Interviewer: The target is the dihydroneopterin aldolase/epimerase domain-containing protein from Helicobacter, and the binder is a small designed protein.
Target sequence: MELCLIIEDLTLDTIIGILPHERIQAQKLHLNAKIFYDYHQEFLDYTHIIEFITNDIHKHKYELLEDLLLNLTKNLKDTFVNITSLYLEVKKPEILKDCIPGASIKRSFV
Starting binder sequence: GEEDPNLLNPDKSKEFRLAIIASNMRYYIRRAEESGGKSLSPELLARMKELLARIEAAPEEMSEEDVAEAVAVVRAAKRQQ

A model of the two together, with the target as the first chain:
């Protein structure tokens, strides 16, 4: 049976981006996720998922949002073996005055 | 090593890493039981059950080498799928 763990509006302060000031100043990153997994009598623990995501992003200090999406989804699947597919969306709400740019990925491992 | 935030990264608490490893082991063990033992070799299933029992009984006594073996066992199970 497949279940979906939903994470909405996870907000992090982290190093992200390619601009010179982005490499030394933390900025807000907004993350939404839908994590589909194969249920066998144990739910995917959202506290473990959130801690993993937070640690991954803080440690790697990603440059492109697309690099974050590709690496984080791979690392999530490698760590939580029952994941079947992921939707992940990240946005930089502070970088532009008049809009919020972001990127998303939908990735299947089955 | 790699800078991958995977289960081999000692910068993460051992408790956190072992909880995830145990969950993955239970997942593969339950799938093996549902398949009548066909989803895993008998040797791998036995080793996984032994390591899981240690993790559940006394996780604080697990060394980083024990954690690395537990991760390797989970990865081997993934390859047998």
């Amino acid at each position: 049976m497949e279940l979906c763990l939903i994470i909405e509006d996870l907000t992090l302060d982290t190093i992200i981006g390619i601009l010179p000031h982005e490499r030394i100043q933390a900025q807000k990153l907004h993350l939404n996720a839908k994590i589909f997994y194969d249920y066998h009598q144990e739910f995917l623990d959202y506290t473990h998922i959130i801690e993993f995501i937070t640690n991954d992003i803080h440690k790697h200090k990603y440059e492109l949002l697309e690099d974050l999406l590709l690496n984080l989804t791979k690392n999530l699947k490698d760590t939580f073996v029952n994941i079947t597919s992921l939707y992940l969306e990240v946005k930089k709400p502070e970088i532009l005055k008049d809009c919020i740019p972001g990127a998303s990925i939908k990735r299947s491992f089955v | 090593g790699e800078e991958d935030p995977n289960l081999l990264n000692p910068d993460k608490s051992k408790e956190f890493r072992l909880a995830i490893i145990a969950s993955n082991m239970r997942y593969y063990i339950r799938r093996a039981e549902e398949s009548g033992g066909k989803s895993l070799s008998p040797e791998l299933l036995a080793r996984m059950k032994e390591l899981l029992a240690r993790i559940e009984a006394a996780p604080e006594e697990m060394s980083e080498e024990d954690v690395a073996e537990a991760v390797a066992v989970v990865r081997a199970a993934k390859r047998q799928q």
Both the structures and the binding outcomes discussed here are computed predictions; none of them has been measured. The first mutant combines E3Q + K12G + F16Y + I20F. How does it fare against the starting design, which is the first parent?

Designer: Predicted affinity decreases sharply, so the parent stays. In the parent, Phe16 and Ile20 sit on the binder's first helix. Phe16 packs against the target's His48, Glu51 and Phe52, and Ile20 against His48, Thr79 and Phe80. In the loop before that helix, Lys12 touches the target's Asn55, while Glu3 only grazes Lys59. The mutant has no reliable predicted pose, so its new contacts are unknown. One plausible factor is that K12G removes a whole side chain from the interface, but four mutations arrive together and none can be singled out.

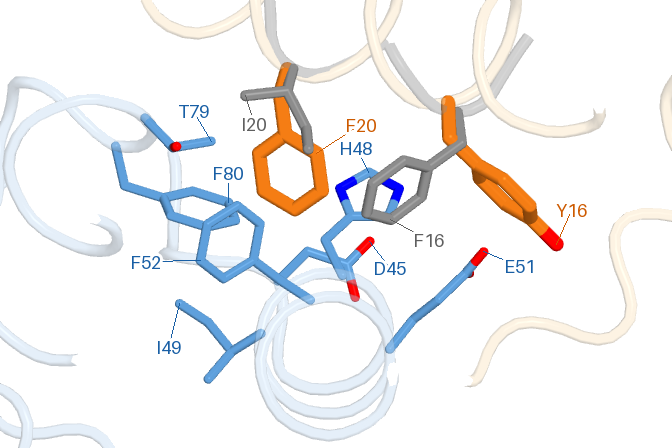
I20F and F16Y laid onto the parent's pose, near the target's His48, Glu51, Phe52, Thr79 and Phe80, with old side chains gray, new ones orange and target residues blue. These views use one predicted model apiece and draw its polar contacts as dashes; the text follows the consensus of the predictions, so the two can differ.

Interviewer: Next is D4N + I20M + Y28R + E34F, on the same parent. What happens?

Designer: The calculation strongly disfavors it, and the parent is unchanged. Three of these residues are on the first helix: Ile20 in its nonpolar contact, Tyr28 against the target's Val81, and Glu34 hydrogen-bonded to the target's His40. Asp4, in the opening loop, makes only slight contact with Lys59 and His60. No trustworthy pose emerges for the mutant. E34F swaps a charged, hydrogen-bonding side chain for a nonpolar one, which may contribute, though the test cannot separate it from the rest.

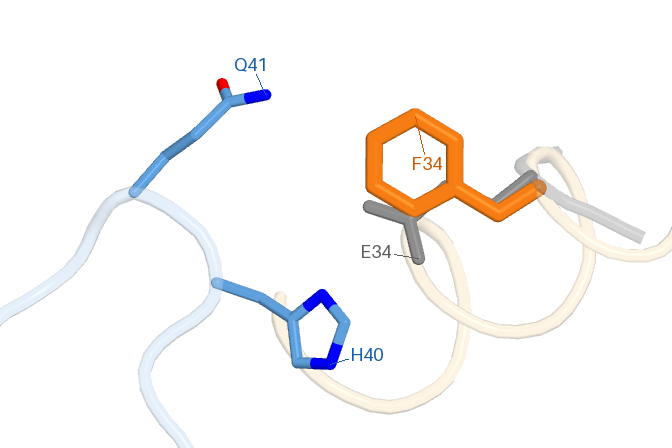
E34F laid onto the parent's pose, near the target's His40 and Gln41.

Interviewer: And E3D + D11N + F16Y + R26K?

Designer: The modelled interface deteriorates badly, and the parent remains. Arg26, on the first helix, forms a salt bridge with the target's Glu42. Lysine keeps the positive charge, so lost charge cannot be the explanation there. F16Y adds a polar hydroxyl to a side chain resting on Phe52 and its neighbors, a possible cost. Asp11 has no steady contact to lose, and Glu3 has very little. With the mutant's pose unresolved, the contacts do not settle the cause.

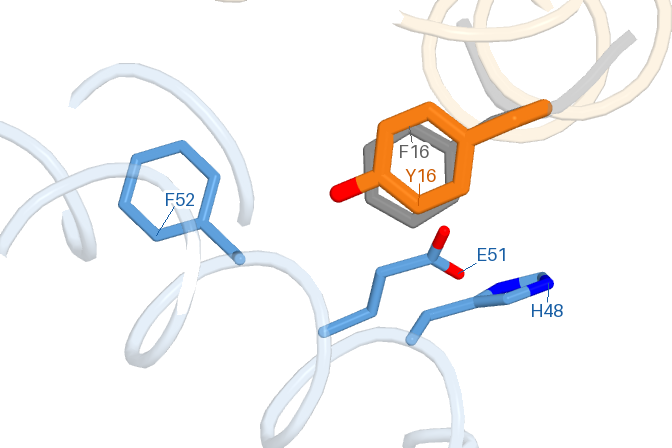
F16Y near the target's His48, Glu51 and Phe52.

Interviewer: The next mutant is E3D + F16H + E34Q. Where does it land?

Designer: Far below the parent in predicted affinity, so it is dropped. Phe16 again leaves its place against the target's His48, Glu51 and Phe52, this time for histidine, which is smaller and more polar. That probably suits the nonpolar part of this contact less well. E34Q removes the negative charge facing the target's His40, though glutamine can still hydrogen-bond. The placement of the mutant is too uncertain to show what either new residue does.

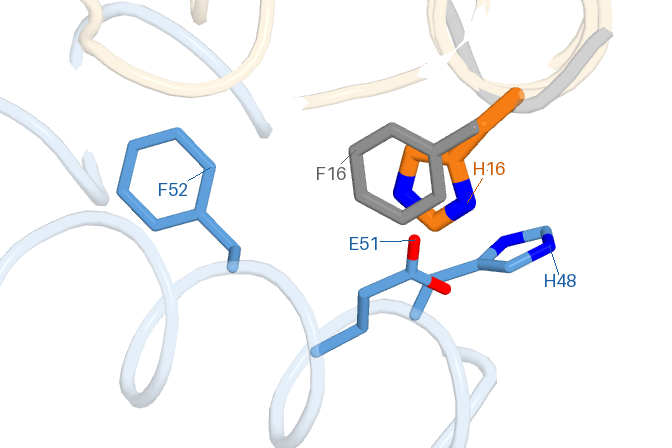
F16H laid onto the parent's pose, near the target's His48, Glu51 and Phe52.

Interviewer: Now R31E + I55V + E61D + K78R. What is the verdict?

Designer: Strongly disfavored by the calculation; the parent holds. Arg31, on the first helix, packs against the target's His40, and Lys78, on the third helix, pairs with the target's Asp78. Ile55 on the second helix and Glu61 in a loop have no steady target contact. K78R preserves the positive charge, whereas R31E reverses one, so R31E looks the more disruptive of the two contact changes. That is only an inference, since the mutant yields no dependable pose.

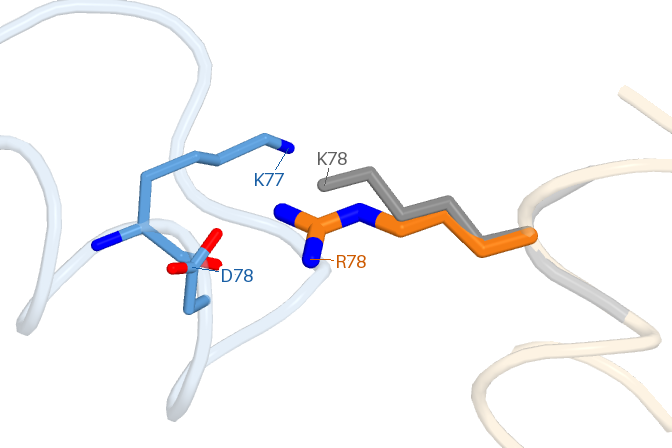
K78R laid onto the parent's pose, near the target's Lys77 and Asp78.

Interviewer: What about N24F + Y27F + E34R + K78Y?

Designer: Predicted affinity falls by a large margin, and the parent stays. Asn24, on the first helix, hydrogen-bonds to the backbone of the target's Thr79 and Val81. One turn along, Tyr27 hydrogen-bonds to Asp38 and packs on Asp38, His40, Val81 and Asn82. Phenylalanine cannot make side-chain hydrogen bonds, so N24F and Y27F should both forfeit them. E34R and K78Y also alter charge at two contacts. The model finds no convincing arrangement, and the blame cannot be divided.

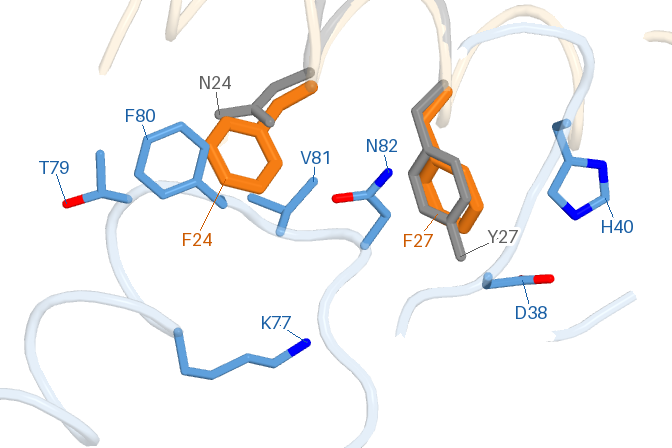
Y27F and N24F laid onto the parent's pose, near the target's Asp38, His40, Thr79, Val81 and Asn82.

Interviewer: Then comes P10D + D11G + Y28F. How does it compare?

Designer: The modelled interface improves, and this mutant becomes the parent. Pro10, in the loop before the first helix, had no steady contact; Asp10 forms a salt bridge with the target's Lys59. Opposite charges make that a likely help. Phe28 keeps the packing on Val81 that Tyr28 had, Gly11 touches nothing steadily, and the unchanged Lys78 gains packing on Val81. The three mutations are carried forward together, so their separate shares are unknown.

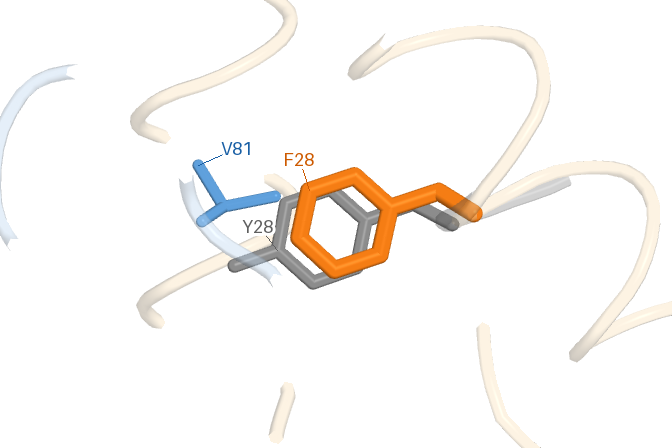
Y28F near the target's Val81.

Interviewer: On that new parent, E34P is tried alone. What does it do?

Designer: It is disfavored by the calculation, plainly though not drastically, and the parent is kept. Glu34 hydrogen-bonds to the target's His40 and packs on it; Pro34 has no steady target contact. Lys78 gains a salt bridge with Asp78, which evidently does not compensate. Proline also tends to disturb helices, and position 34 is on one, so the harm may go beyond the lost contact.

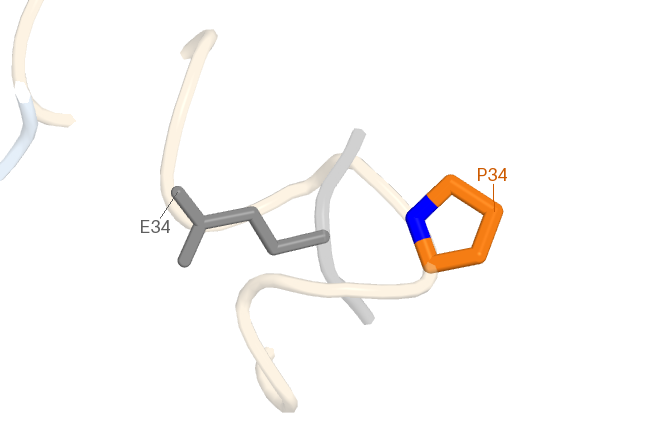
E34P, with the earlier binder laid onto the new pose and no target residue close enough to be drawn.

Interviewer: And N24W, also alone?

Designer: Predicted affinity drops steeply, so the parent does not change. With a single mutation, the loss belongs to this position. Asn24 is small and polar, and it hydrogen-bonds to the backbone of the target's Thr79 and Val81 while packing on Val81. Tryptophan is much bulkier and probably cannot fit in the same role. Its actual contacts are unknown, because no firm pose results.

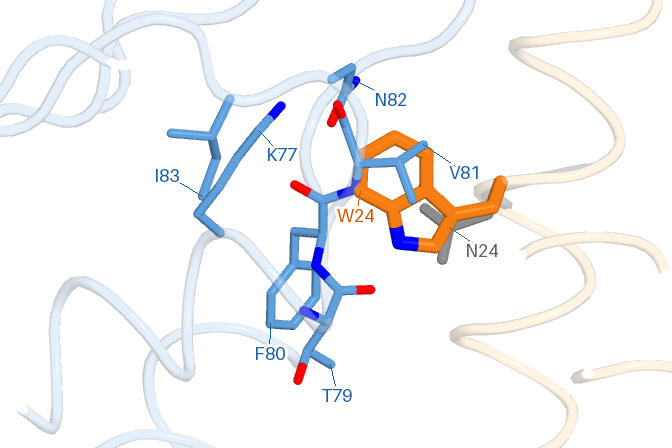
N24W laid onto the parent's pose, near the target's Thr79, Phe80, Val81 and Asn82.

Interviewer: The next mutant carries D10A + Y27R + F28M + E34K. Its outcome?

Designer: Much worse than the parent, which is retained. D10A removes the charge that pairs with the target's Lys59. Y27R replaces an aromatic residue that contacts Asp38, His40, Val81 and Asn82, F28M replaces another that packs on Val81, and E34K reverses the charge beside His40. Any of these could hurt, but the combination does not say which does, and the mutant's pose is unclear.

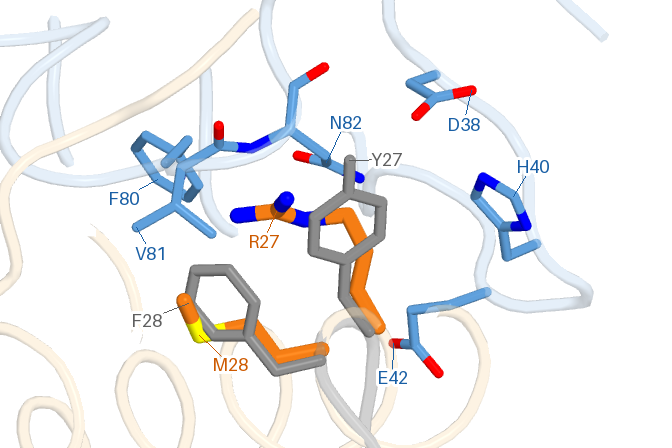
Y27R and F28M laid onto the parent's pose, near the target's Asp38, His40, Val81 and Asn82.

Interviewer: K12F is next, as a single mutation. Does the loop residue matter?

Designer: It does: predicted affinity increases, and K12F joins the parent. Lys12 only brushed the target's Phe52 and Asn55, whereas Phe12 packs on Glu51, Phe52 and Asn55. A nonpolar aromatic ring is a natural partner for Phe52, which likely explains the gain. It comes despite the loss of Asp10's salt bridge with Lys59 and of Phe16's packing on Phe52.

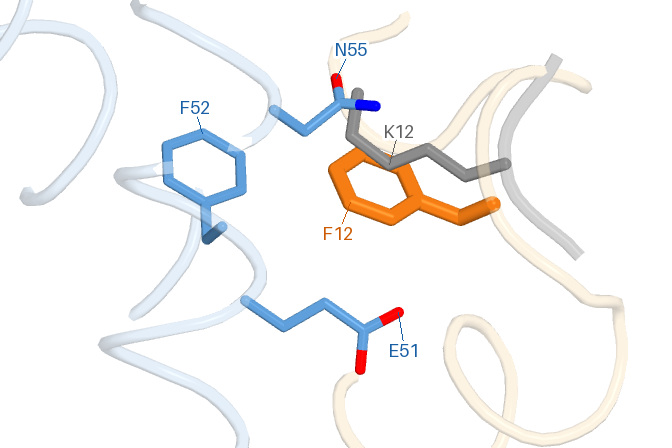
K12F near the target's Glu51, Phe52 and Asn55.

Interviewer: What follows from F12L + Y27I + R30W?

Designer: A severe predicted loss; the parent stands. Phe12 gives way to leucine, which is nonpolar but not aromatic. Y27I removes the hydroxyl that can hydrogen-bond to the target's Asp38. Arg30, on the first helix, packs on His40 and Gln41, hydrogen-bonds to the backbone of Gln41 and forms a salt bridge with Glu42; tryptophan has no charge to keep that last pairing. These are reasonable suspects, not separate findings, as the mutant has no settled pose.

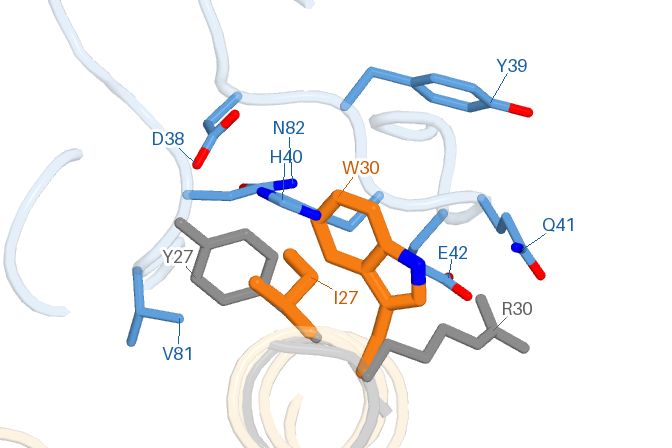
Y27I and R30W laid onto the parent's pose, near the target's Asp38, His40, Gln41, Glu42, Val81 and Asn82.

Interviewer: And E3N by itself?

Designer: Predicted affinity is essentially unchanged, so the mutation is not carried forward. Neither Glu3 nor Asn3, in the opening loop, has a steady target contact, which fits the flat result. Asp10 does regain its salt bridge with the target's Lys59 and packs on it, yet that brings no clear benefit here.

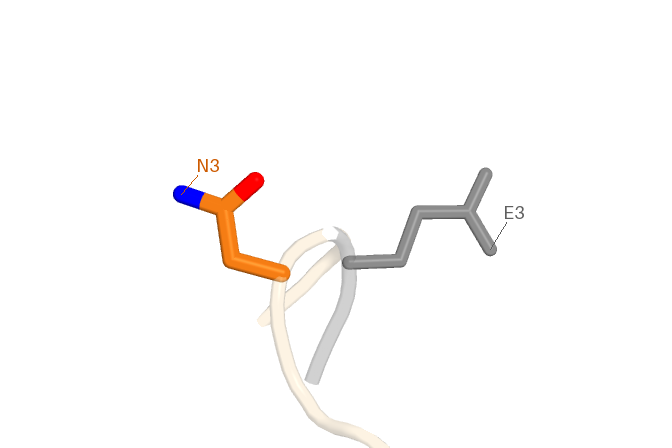
E3N, with no target residue close enough to be drawn.

Interviewer: Now R26Y + Y27E + E34D + K78R. How does this one do?

Designer: The modelled interface deteriorates greatly, and the parent remains. R26Y removes the positive charge paired with the target's Glu42, and Y27E puts a negative charge near Asp38, where repulsion is likely. E34D and K78R keep their charges and change only the side chain's size and shape. The first two seem the likelier culprits, but the mutant gives no reliable pose to confirm it.

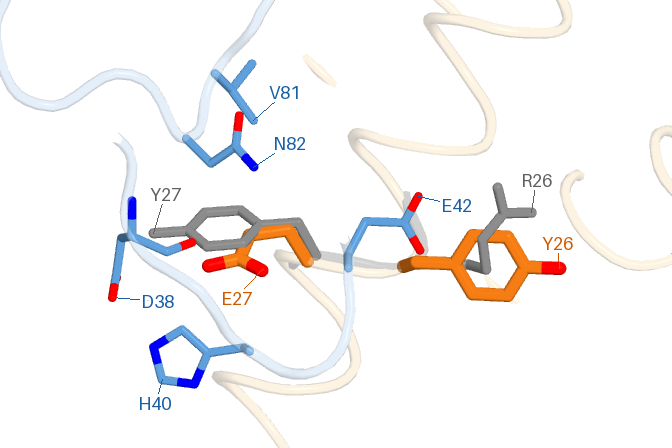
R26Y and Y27E laid onto the parent's pose, near the target's Asp38, His40, Glu42, Val81 and Asn82.

Interviewer: The following mutant has E2D + N9D + F28Y + M62L. Better or worse?

Designer: It is favored by the calculation and becomes the parent, with all four mutations. Asn9, in the opening loop, barely met the target's Lys59; Asp9 forms a salt bridge with it, a sensible pairing of opposite charges. Tyr28 returns and still packs on Val81. Positions 2 and 62, both in loops, have no steady contact before or after. Phe16 regains packing on Phe52, while Glu34 loses its packing on His40 and Lys78 loses some contacts. The credit cannot be assigned to any one mutation.

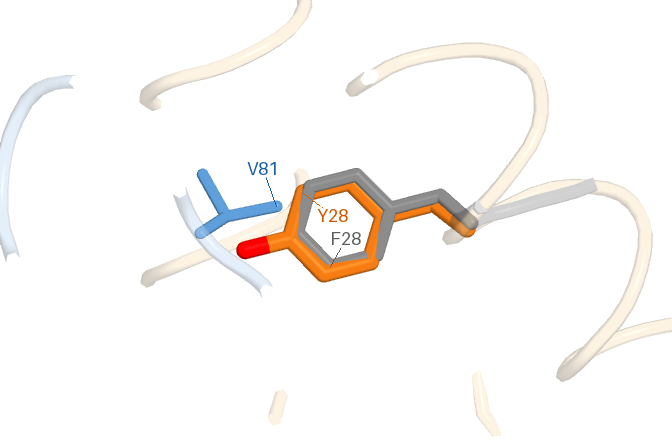
F28Y near the target's Val81.

Interviewer: On that parent, I20V + R26E + R30Q. What is predicted?

Designer: A large drop in affinity, so the mutant is set aside. R26E places a negative charge where Arg26 paired with the target's Glu42, and R30Q removes a second positive partner of the same residue. Repulsion and lost pairing probably matter. I20V also trims a side chain that packs on His48, Thr79 and Phe80, and its share cannot be separated without a dependable pose.

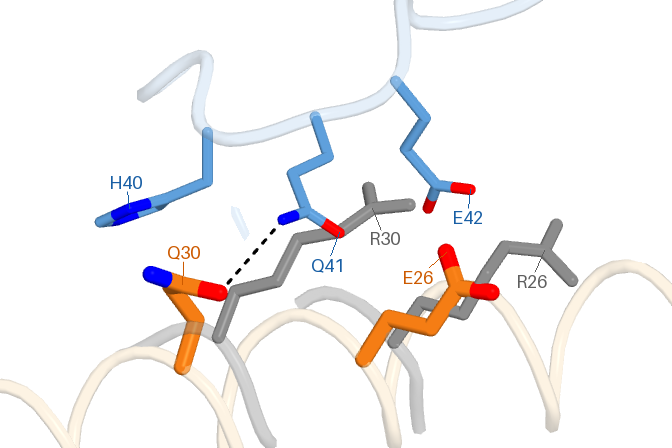
R26E and R30Q near the target's His40, Gln41 and Glu42.

Interviewer: And F12Y, alone?

Designer: Predicted affinity decreases, a plain loss, and the parent is kept. Tyr12 gains hydrogen bonds to Asn55 and to the backbone of Phe52, but loses the packing on the target's Glu51. Leu7 and Leu8 also shift their contacts. The added hydroxyl seems to cost more than its new bonds return, though the contacts alone do not prove this.

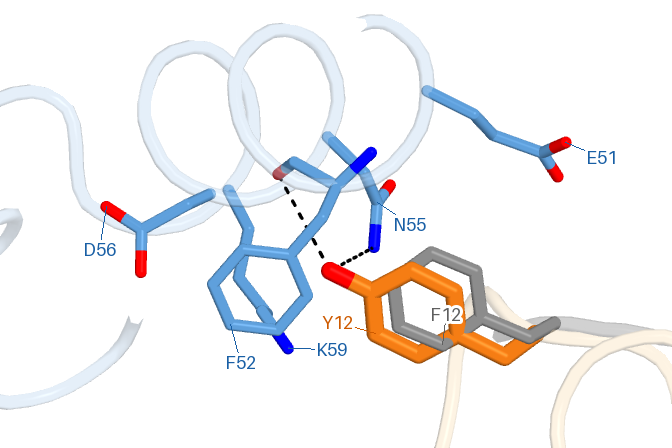
F12Y near the target's Glu51, Phe52, Asn55 and Lys59.

Interviewer: Which design is the best overall, then?

Designer: The mutant that brought in E2D + N9D + F28Y + M62L, on top of P10D + D11G and K12F. Position 28 is back to its original tyrosine. Its predicted affinity is far higher than that of the starting design.
Final binder sequence: GDEDPNLLDDGFSKEFRLAIIASNMRYYIRRAEESGGKSLSPELLARMKELLARIEAAPEELSEEDVAEAVAVVRAAKRQQ

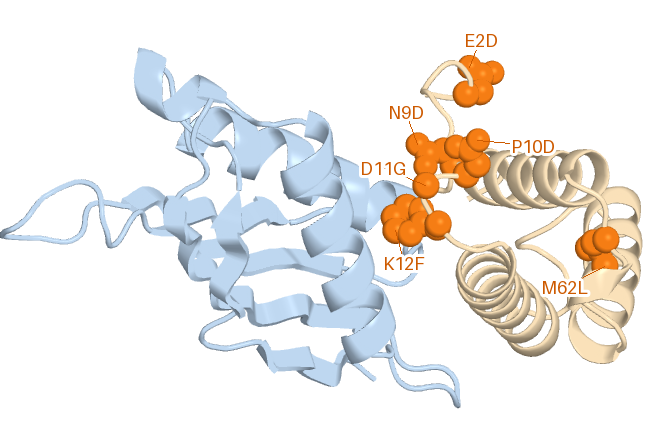
The whole final complex, with the target pale blue, the binder pale orange and the side chains that differ from the start shown as orange spheres.

Interviewer: What does this target want from a binder?

Designer: The predictions favor a first helix that combines nonpolar packing with well-placed polar groups. Phe16 and Ile20 cover the patch around the target's His48, Phe52 and Phe80. Every mutant changing either one does badly, but always alongside other mutations. Position 24 calls for a small polar residue: asparagine reaches the backbone of Thr79 and Val81, and tryptophan alone is heavily disfavored. Tyr27 offers both a ring and a hydrogen bond to Asp38; its replacements all fail, again only in combinations.

Positive charge at 26 and 30 suits the target's Glu42, though even R26K sits in a failed mutant. Glu34 serves His40, and proline there is a clear step down. Position 28 appears to accept tyrosine or phenylalanine against Val81.

In the loop before the helix, position 12 favors phenylalanine over both lysine and tyrosine, each judged by a single mutation. An acidic residue at 9 or 10 can pair with Lys59, a likely but unisolated benefit. Position 3 matters little, at least for asparagine. What to avoid, as far as these predictions go, is bulk at 24, proline at 34, an added hydroxyl at 12 and, more tentatively, negative charge facing Asp38 or Glu42.